Q: The target is a DUF2591 domain-containing protein from Betaproteobacteria: MKVAELKGALLDYWAGKTDGKKVFIHACVNGAACSVHDRTQWSESSNYSPSTDWSQGGPITEREGIEMFYITKGDVKLPYACFKGLQYSGPDPLIAAMRCYVASKFGEEVPDE

The starting antibody Fv, numbered sequentially along each chain, is: VH: QVQLQESGPGLVKPSETLSLTCTVSGFSIRYDDWHWVRQAPGKGLEWLGVINGNGNTNYNTPFTSRLTISVDTSKNQFSLKLSSVTAADTAVYYCAREPDLALDHWGQGTLVTVSS VL: EIVLTQSPDFQSVTPKEKVTITCRASQSVSSFLHWYQQKPDQSPKLLIKHATTLVSGIPSRFSGSGSGTDFTLTINSLEAEDAATYYCQQSYSLPLTFGQGTKLEIK

In silico complex, binder last:
Amino acid sequence: MKVAELKGALLDYWAGKTDGKKVFIHACVNGAACSVHDRTQWSESSNYSPSTDWSQGGPITEREGIEMFYITKGDVKLPYACFKGLQYSGPDPLIAAMRCYVASKFGEEVPDE
Amino acid sequence: QVQLQESGPGLVKPSETLSLTCTVSGFSIRYDDWHWVRQAPGKGLEWLGVINGNGNTNYNTPFTSRLTISVDTSKNQFSLKLSSVTAADTAVYYCAREPDLALDHWGQGTLVTVSS
Amino acid sequence: EIVLTQSPDFQSVTPKEKVTITCRASQSVSSFLHWYQQKPDQSPKLLIKHATTLVSGIPSRFSGSGSGTDFTLTINSLEAEDAATYYCQQSYSLPLTFGQGTKLEIK
Repeated sequence: MKVAELKGALLDYWAGKTDGKKVFIHACVNGAACSVHDRTQWSESSNYSPSTDWSQGGPITEREGIEMFYITKGDVKLPYACFKGLQYSGPDPLIAAMRCYVASKFGEEVPDE
Repeated sequence: QVQLQESGPGLVKPSETLSLTCTVSGFSIRYDDWHWVRQAPGKGLEWLGVINGNGNTNYNTPFTSRLTISVDTSKNQFSLKLSSVTAADTAVYYCAREPDLALDHWGQGTLVTVSS
Repeated sequence: EIVLTQSPDFQSVTPKEKVTITCRASQSVSSFLHWYQQKPDQSPKLLIKHATTLVSGIPSRFSGSGSGTDFTLTINSLEAEDAATYYCQQSYSLPLTFGQGTKLEIK
């Protein structure tokens, strides 16, 4: 699967693997969701959504130094991110940033499962 | 398709080091966590430890002083060394892949006998 | 460490009957309980992950249920090829631990 096409729970899953977390995808009412579990601690799993939740994704972008910006073409601003010489776009800057983050470790493609 | 294959000596003398390698094909070792599990003849399964593609490890408590798990991403392999072996270490040794908390692919296993 | 206790240790079963194997954890493992099948001289094969999720390629006669401390593997209509030893395994906390196994034989 192309990293440029990752979104939702699947993008969150690969972002979690990039961040060194134990992540898994599960079914929920509105489709698939990603959760994280720390098996070194006595803790419950929690929702993991860095591509859609700035409280989770923002710290990653700040810690790693992922650049987020817009490129203006006519009347449209297109979201982009840049990291380690990689550039990705997305429907918003956080998705673009998480795509860059994933590709920085795994390249332009990830396994379908 | 993902395949795992254990290799190494089938006979090890007491007090020596047991050394095994797991070769992974059809999947890059960098994506998931990789485990060693053993099974003494006629007994149940015993977890030994885990390594990720970055070399971070966790070992089962009884083995922390004797066990080393290592990874070579360029060869797509990970390895086990168990020092100071005794007859109690005689077992079938398995390597296994963990993508999402479960061990979804296992090698065929290799019997290691500790004997004089 | 979390101890997993399976019941029964051994069961001799007639084909086409329903088989139930239980696994009890010494403390909650949430849904991080997995089931494996091991035939003689073979490696374990993952059947059910995360307590209830059937693995791709596993026959639909297998199902898993439970959460917390009490888990069940069900084979709704036993086939001769299902004669094997079954293990539960938790991944909630390190070290990873397995149940002692349940051996199924065909009558």

A: Every structure and binding outcome here is computed, not measured.

Q: The first step changes heavy-chain tyrosine 31 to aspartate and glutamate 98 to tyrosine, and light-chain phenylalanine 32 to leucine. Tyr31 touches target Trp14, Lys17, Phe106 and Pro111; Glu98 salt-bridges target Lys22 and Arg39; Phe32 meets target Phe24, His37 and Ser45. Would this raise or lower binding?

A: Lower it, the predictions suggest. No reliable pose emerges; lost aromatic packing or charge pairing may matter, but no swap is isolated.

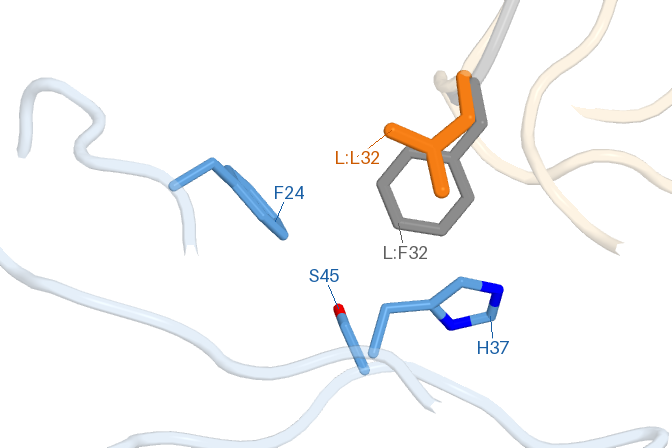
Light-chain phenylalanine 32 to leucine, overlaid on the parent pose, with the old side chain gray, the new orange, and target Phe24, His37 and Ser45 blue. Each close-up shows one of several predicted models, with close polar atoms joined by dashes; only those that persist from model to model count as bonds in the text.

Q: Take heavy-chain proline 99 to glycine, aspartate 100 to histidine and leucine 101 to serine. Pro99's backbone hydrogen-bonds to target Tyr13 and Lys17; the others rest against target Phe24, Leu101 also against Lys22. Which way would binding move?

A: Sharply downward, by prediction, with no dependable pose. A floppier, less hydrophobic loop may cover target Phe24 poorly.

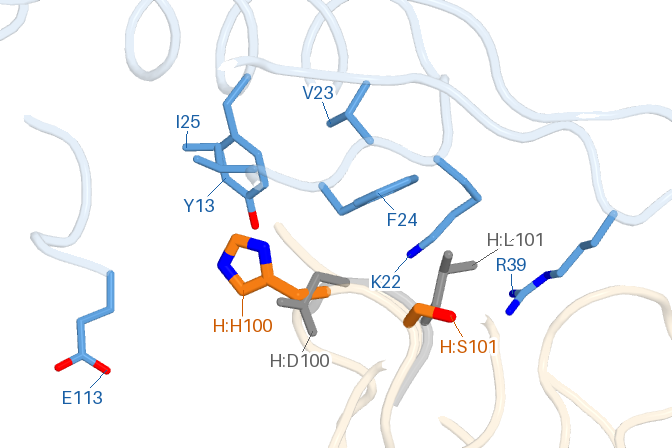
Heavy-chain aspartate 100 to histidine and leucine 101 to serine, overlaid near target Lys22 and Phe24.

Q: Would heavy-chain aspartate 100 to histidine alone, beside target Phe24, beat the parent sequence?

A: Probably not; it is predicted to fall far short. This loop tolerates the swap badly, though no trustworthy pose shows why.

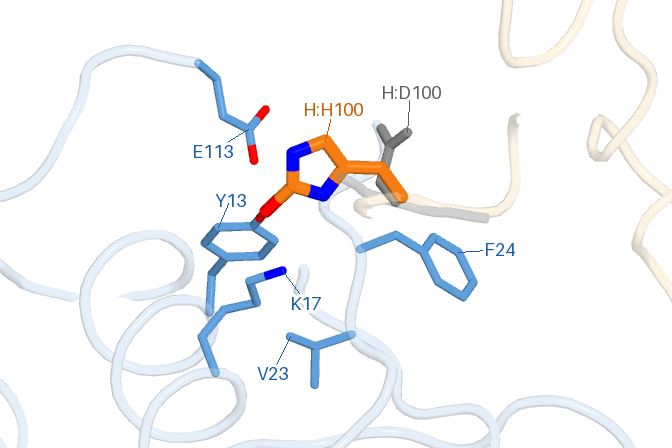
Heavy-chain aspartate 100 to histidine, near target Tyr13 and Phe24.

Q: What is the verdict on heavy-chain tyrosine 31 to glutamate and leucine 101 to valine, with light-chain serine 93 to glutamine? The first two cover the target's Phe106 and Phe24 patches; Ser93 grazes target Arg39 and Trp42.

A: Unfavourable; predicted binding drops steeply. The pose is uncertain, but a charge and a shorter side chain may suit those hydrophobic patches poorly.

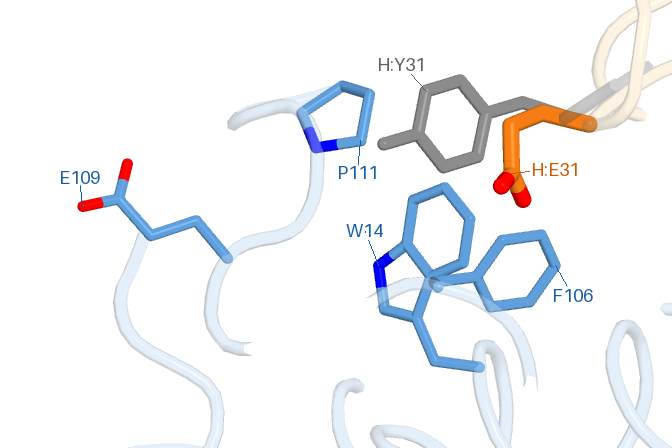
Heavy-chain tyrosine 31 to glutamate, overlaid near target Trp14, Phe106 and Pro111.

Q: Consider heavy-chain arginine 30 to leucine and histidine 35 to tryptophan, with light-chain tyrosine 92 to threonine. Arg30 hydrogen-bonds to target Phe106's backbone, His35 brushes target Arg39, and Tyr92 holds target His37 and Ser43. How does this variant bind?

A: Far more weakly than the parent sequence, as modelled, and without a settled pose. Crowding or lost contacts could be responsible.

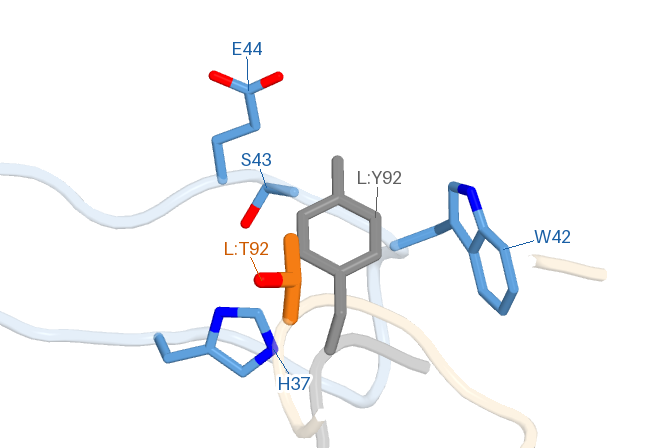
Light-chain tyrosine 92 to threonine, near target His37 and Ser43.

Q: Does light-chain phenylalanine 32 to leucine alone, against target Phe24, His37 and Ser45, reduce binding?

A: No, predicted binding increases greatly, and this becomes the parent sequence. Leucine keeps target Phe24 and His37 but leaves Ser45. Heavy-chain Arg97 gains a salt bridge to target Glu113, although heavy-chain Asp104 nears that same acid and Tyr31 loses target Trp14. The smaller hydrophobe may let the surfaces settle better.

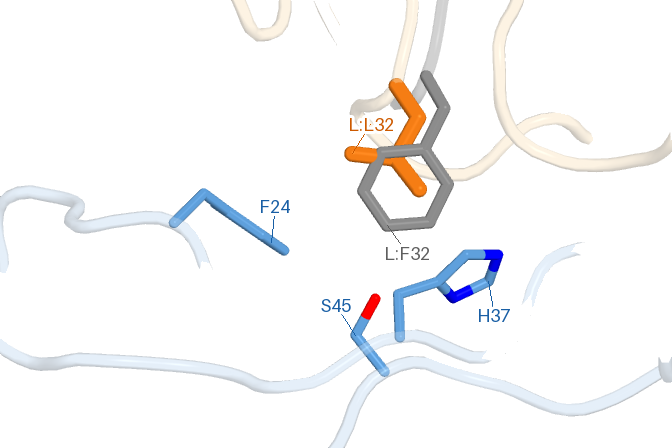
Light-chain phenylalanine 32 to leucine, near target Phe24, His37 and Ser45.

Q: Next come heavy-chain proline 99 to glycine and leucine 101 to serine, with light-chain tyrosine 92 to phenylalanine. Pro99 contacts target Lys17; Leu101, target Lys22, Phe24 and Arg39; Tyr92, target His37 and Ser43. Would this raise or lower binding?

A: Lower it greatly, by prediction, leaving no credible pose. Loop stiffness, hydrophobic bulk and a hydroxyl disappear together, so any might matter.

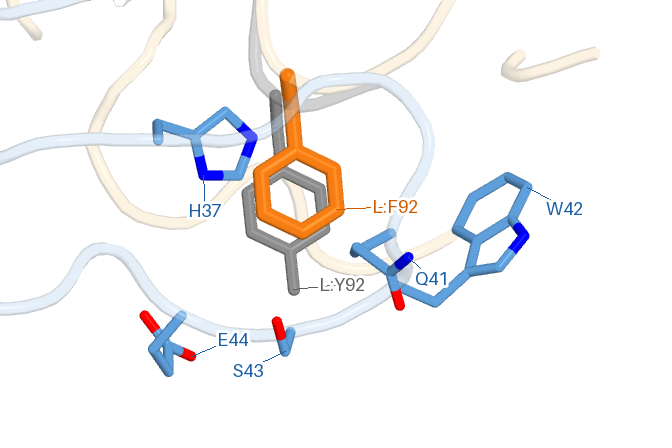
Light-chain tyrosine 92 to phenylalanine, near target His37 and Ser43.

Q: Where would heavy-chain asparagine 52 to aspartate and glycine 53 to serine move binding? Neither old residue steadily touches the target.

A: Upward, as computed, and both swaps carry forward. Asp52 salt-bridges target Lys22, replacing heavy-chain Glu98 there, while Ser53 and neighbouring Asn54 hydrogen-bond to target Lys105. Acidic and polar groups plausibly suit these lysines.

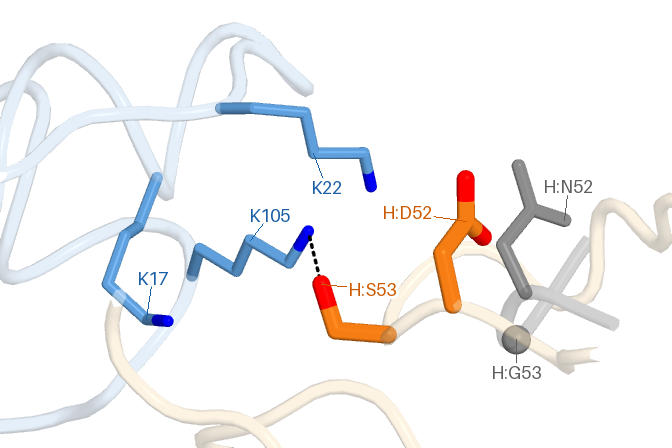
Heavy-chain asparagine 52 to aspartate and glycine 53 to serine, near target Lys22 and Lys105.

Q: Would heavy-chain threonine 57 to proline and aspartate 100 to histidine beat the parent sequence? Thr57 has no lasting contact; Asp100 lies against target Phe24.

A: Probably not; it is expected to fall short. His100 adds target Tyr13 and Ile25, but heavy-chain Pro99 loses its hydrogen bonds to target Tyr13 and Lys17, perhaps outweighing that gain.

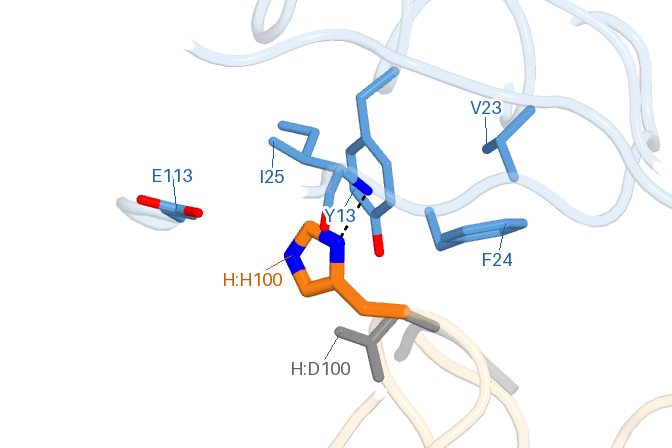
Heavy-chain aspartate 100 to histidine, near target Tyr13, Phe24 and Ile25.

Q: What is the verdict on light-chain leucine 32 to tyrosine and serine 93 to arginine? Leu32 meets target Phe24 and His37; Ser93 skims target Arg39 and Trp42.

A: Strongly unfavourable for predicted binding. Tyr32 hydrogen-bonds to target Ser45 and Arg93 reaches target Gln41 and Trp42, gains that don't explain the drop. A ring at 32 may again fit less well, but arginine could contribute.

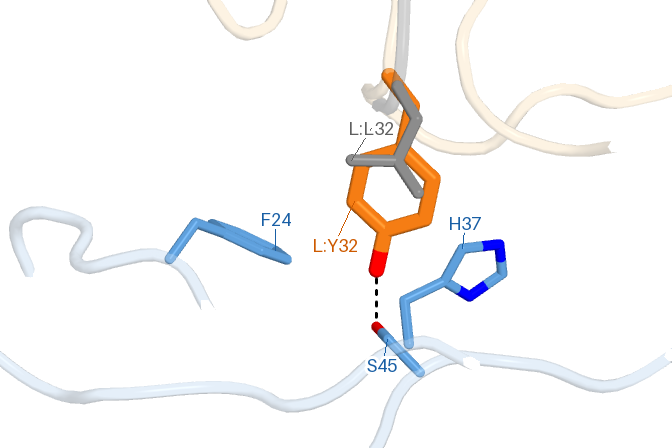
Light-chain leucine 32 to tyrosine, near target Phe24, His37 and Ser45.

Q: How does binding compare after heavy-chain tyrosine 31 to leucine and light-chain glutamine 27 to histidine? Tyr31 touches target Trp14, Lys17, Phe106 and Pro111; Gln27, target Trp42.

A: It is predicted to roughly match the parent sequence, which stays. Leu31 keeps only target Phe106, and His27 retains target Trp42. A smaller hydrophobe may suffice at 31, unless the histidine compensates.

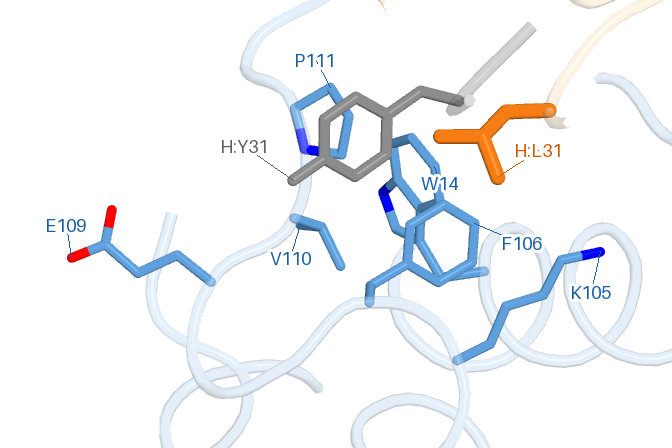
Heavy-chain tyrosine 31 to leucine, near target Trp14, Phe106 and Pro111.

Q: Do heavy-chain aspartate 32 to tyrosine and aspartate 52 to tyrosine reduce binding? These acids salt-bridge target Lys17 and Lys22, respectively.

A: Yes, predicted binding falls heavily, with no reliable pose. Bulky neutral rings probably make poor partners for these lysines.

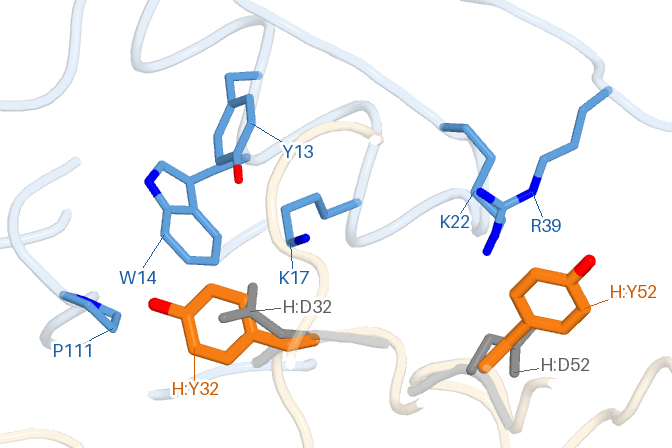
Heavy-chain aspartates 32 and 52 to tyrosine, overlaid near target Lys17 and Lys22.

Q: On this parent sequence, would heavy-chain aspartate 100 to histidine alone, still against target Phe24, raise or lower binding?

A: Lower it, as modelled. His100 keeps target Phe24 and hydrogen-bonds to target His37, but the pose shifts. Heavy-chain Phe27 and Asp32 lose target Pro111 and Lys17, which may be the cost.

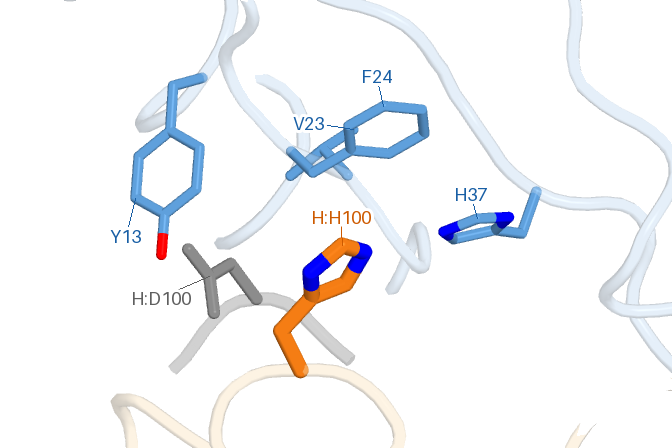
Heavy-chain aspartate 100 to histidine, near target Phe24 and His37.

Q: Combine heavy-chain threonine 57 to proline, proline 99 to lysine and aspartate 100 to histidine. Thr57 lacks steady contacts, Pro99's backbone bonds to target Tyr13 and Lys17, and Asp100 touches target Phe24. Which way does binding go?

A: Upward, by prediction, making this the parent sequence. His100 nestles against target Tyr13, Phe24 and Ile25, hydrogen-bonding to Ile25's backbone and Glu113. The other two swaps fall short without Lys99, so it makes the difference here. It only grazes target Tyr13 and Glu113, and may work by letting the loop accommodate histidine.

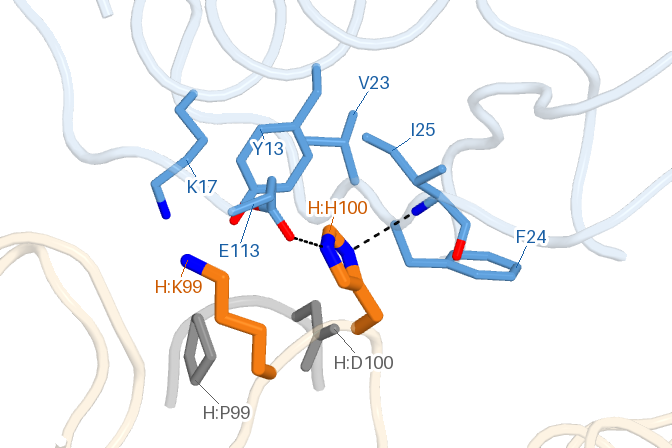
Heavy-chain proline 99 to lysine and aspartate 100 to histidine, near target Tyr13, Ile25 and Glu113.

Q: Would heavy-chain serine 53 to glycine and leucine 101 to tyrosine, with light-chain serine 91 to methionine, beat that? Ser53 now hydrogen-bonds to target Lys17, Leu101 covers target Lys22 and Phe24, and Ser91 brushes target His37 and Arg39.

A: Probably not; predicted binding is far weaker. Both larger residues reach target Trp42, but the pose shifts, separating heavy-chain Glu98 and His100 from target Arg39 and Ile25. Gly53 loses contact too. Added bulk may push the interface out of register.

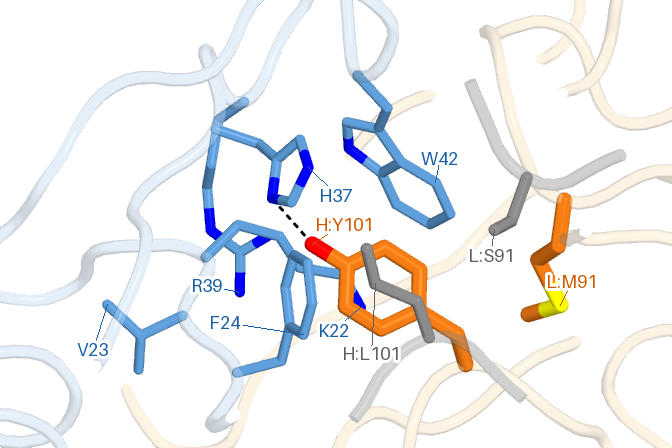
Heavy-chain leucine 101 to tyrosine and light-chain serine 91 to methionine, near target Phe24, His37 and Trp42.

Q: What is the verdict on heavy-chain histidine 100 to isoleucine, where histidine engages target Tyr13, Phe24, Ile25 and Glu113?

A: Unfavourable; computed binding goes down. Isoleucine meets target Tyr13 and Trp14 in a different pose, suggesting that histidine's hydrogen bonds help position this loop.

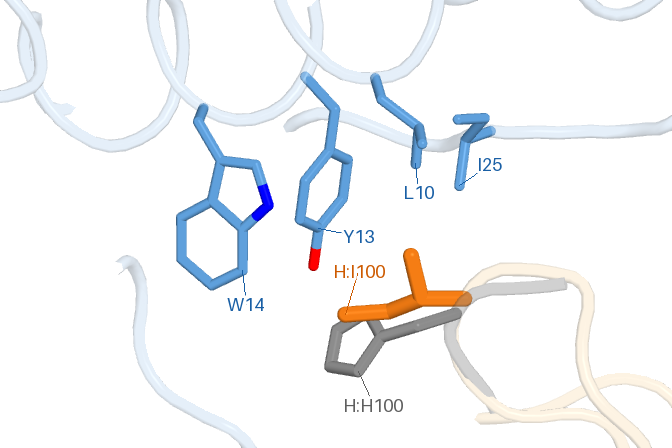
Heavy-chain histidine 100 to isoleucine, with the parent overlaid on the new pose, near target Tyr13 and Trp14.

Q: Do heavy-chain serine 53 to alanine and light-chain tyrosine 92 to threonine reduce binding? Ser53 bonds to target Lys17; Tyr92 engages target His37, Trp42 and Ser43.

A: Yes, they are expected to. Ala53 loses contact, and Thr92 keeps only its backbone hydrogen bond to target His37. Either loss could matter.

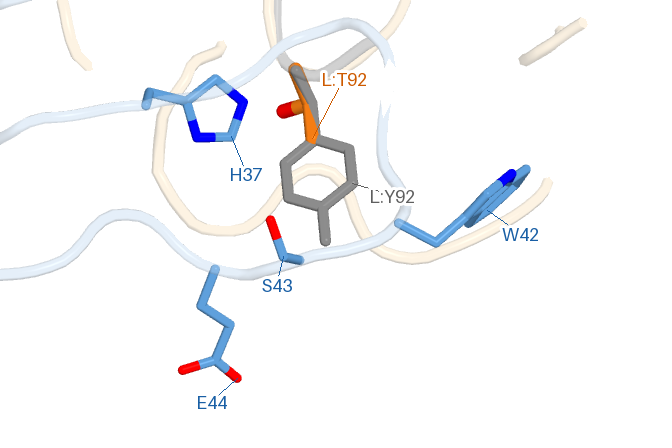
Light-chain tyrosine 92 to threonine, near target His37, Trp42 and Ser43.

Q: Which design comes out best?

A: The one with light-chain Leu32 and heavy-chain Asp52, Ser53, Pro57, Lys99 and His100, predicted to bind far better than the start: VH: QVQLQESGPGLVKPSETLSLTCTVSGFSIRYDDWHWVRQAPGKGLEWLGVIDSNGNPNYNTPFTSRLTISVDTSKNQFSLKLSSVTAADTAVYYCAREKHLALDHWGQGTLVTVSS VL: EIVLTQSPDFQSVTPKEKVTITCRASQSVSSLLHWYQQKPDQSPKLLIKHATTLVSGIPSRFSGSGSGTDFTLTINSLEAEDAATYYCQQSYSLPLTFGQGTKLEIK

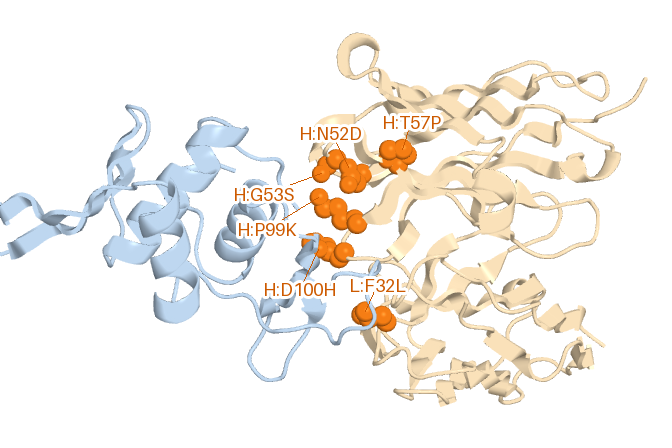
The final complex, with the target pale blue, the binder pale orange and changed side chains as orange spheres.

Q: What does this target want from a binder?

A: The predictions favour moderate hydrophobes around target Phe24, namely leucines at light-chain 32 and heavy-chain 101. They retain acids at heavy-chain 33 and 98 for target Lys22 and Arg39, a small hydroxyl at heavy-chain 53 for target Lys17, a hydrophobe at heavy-chain 31 for target Phe106, and light-chain Tyr92 against target His37 and Trp42, though none of these is tested alone. Heavy-chain His100 is favoured beside Lys99, but not beside Pro99. Combinations that put an acid at heavy-chain 31, shrink or enlarge heavy-chain 101, or trade lysine-facing acids for rings are all disfavoured.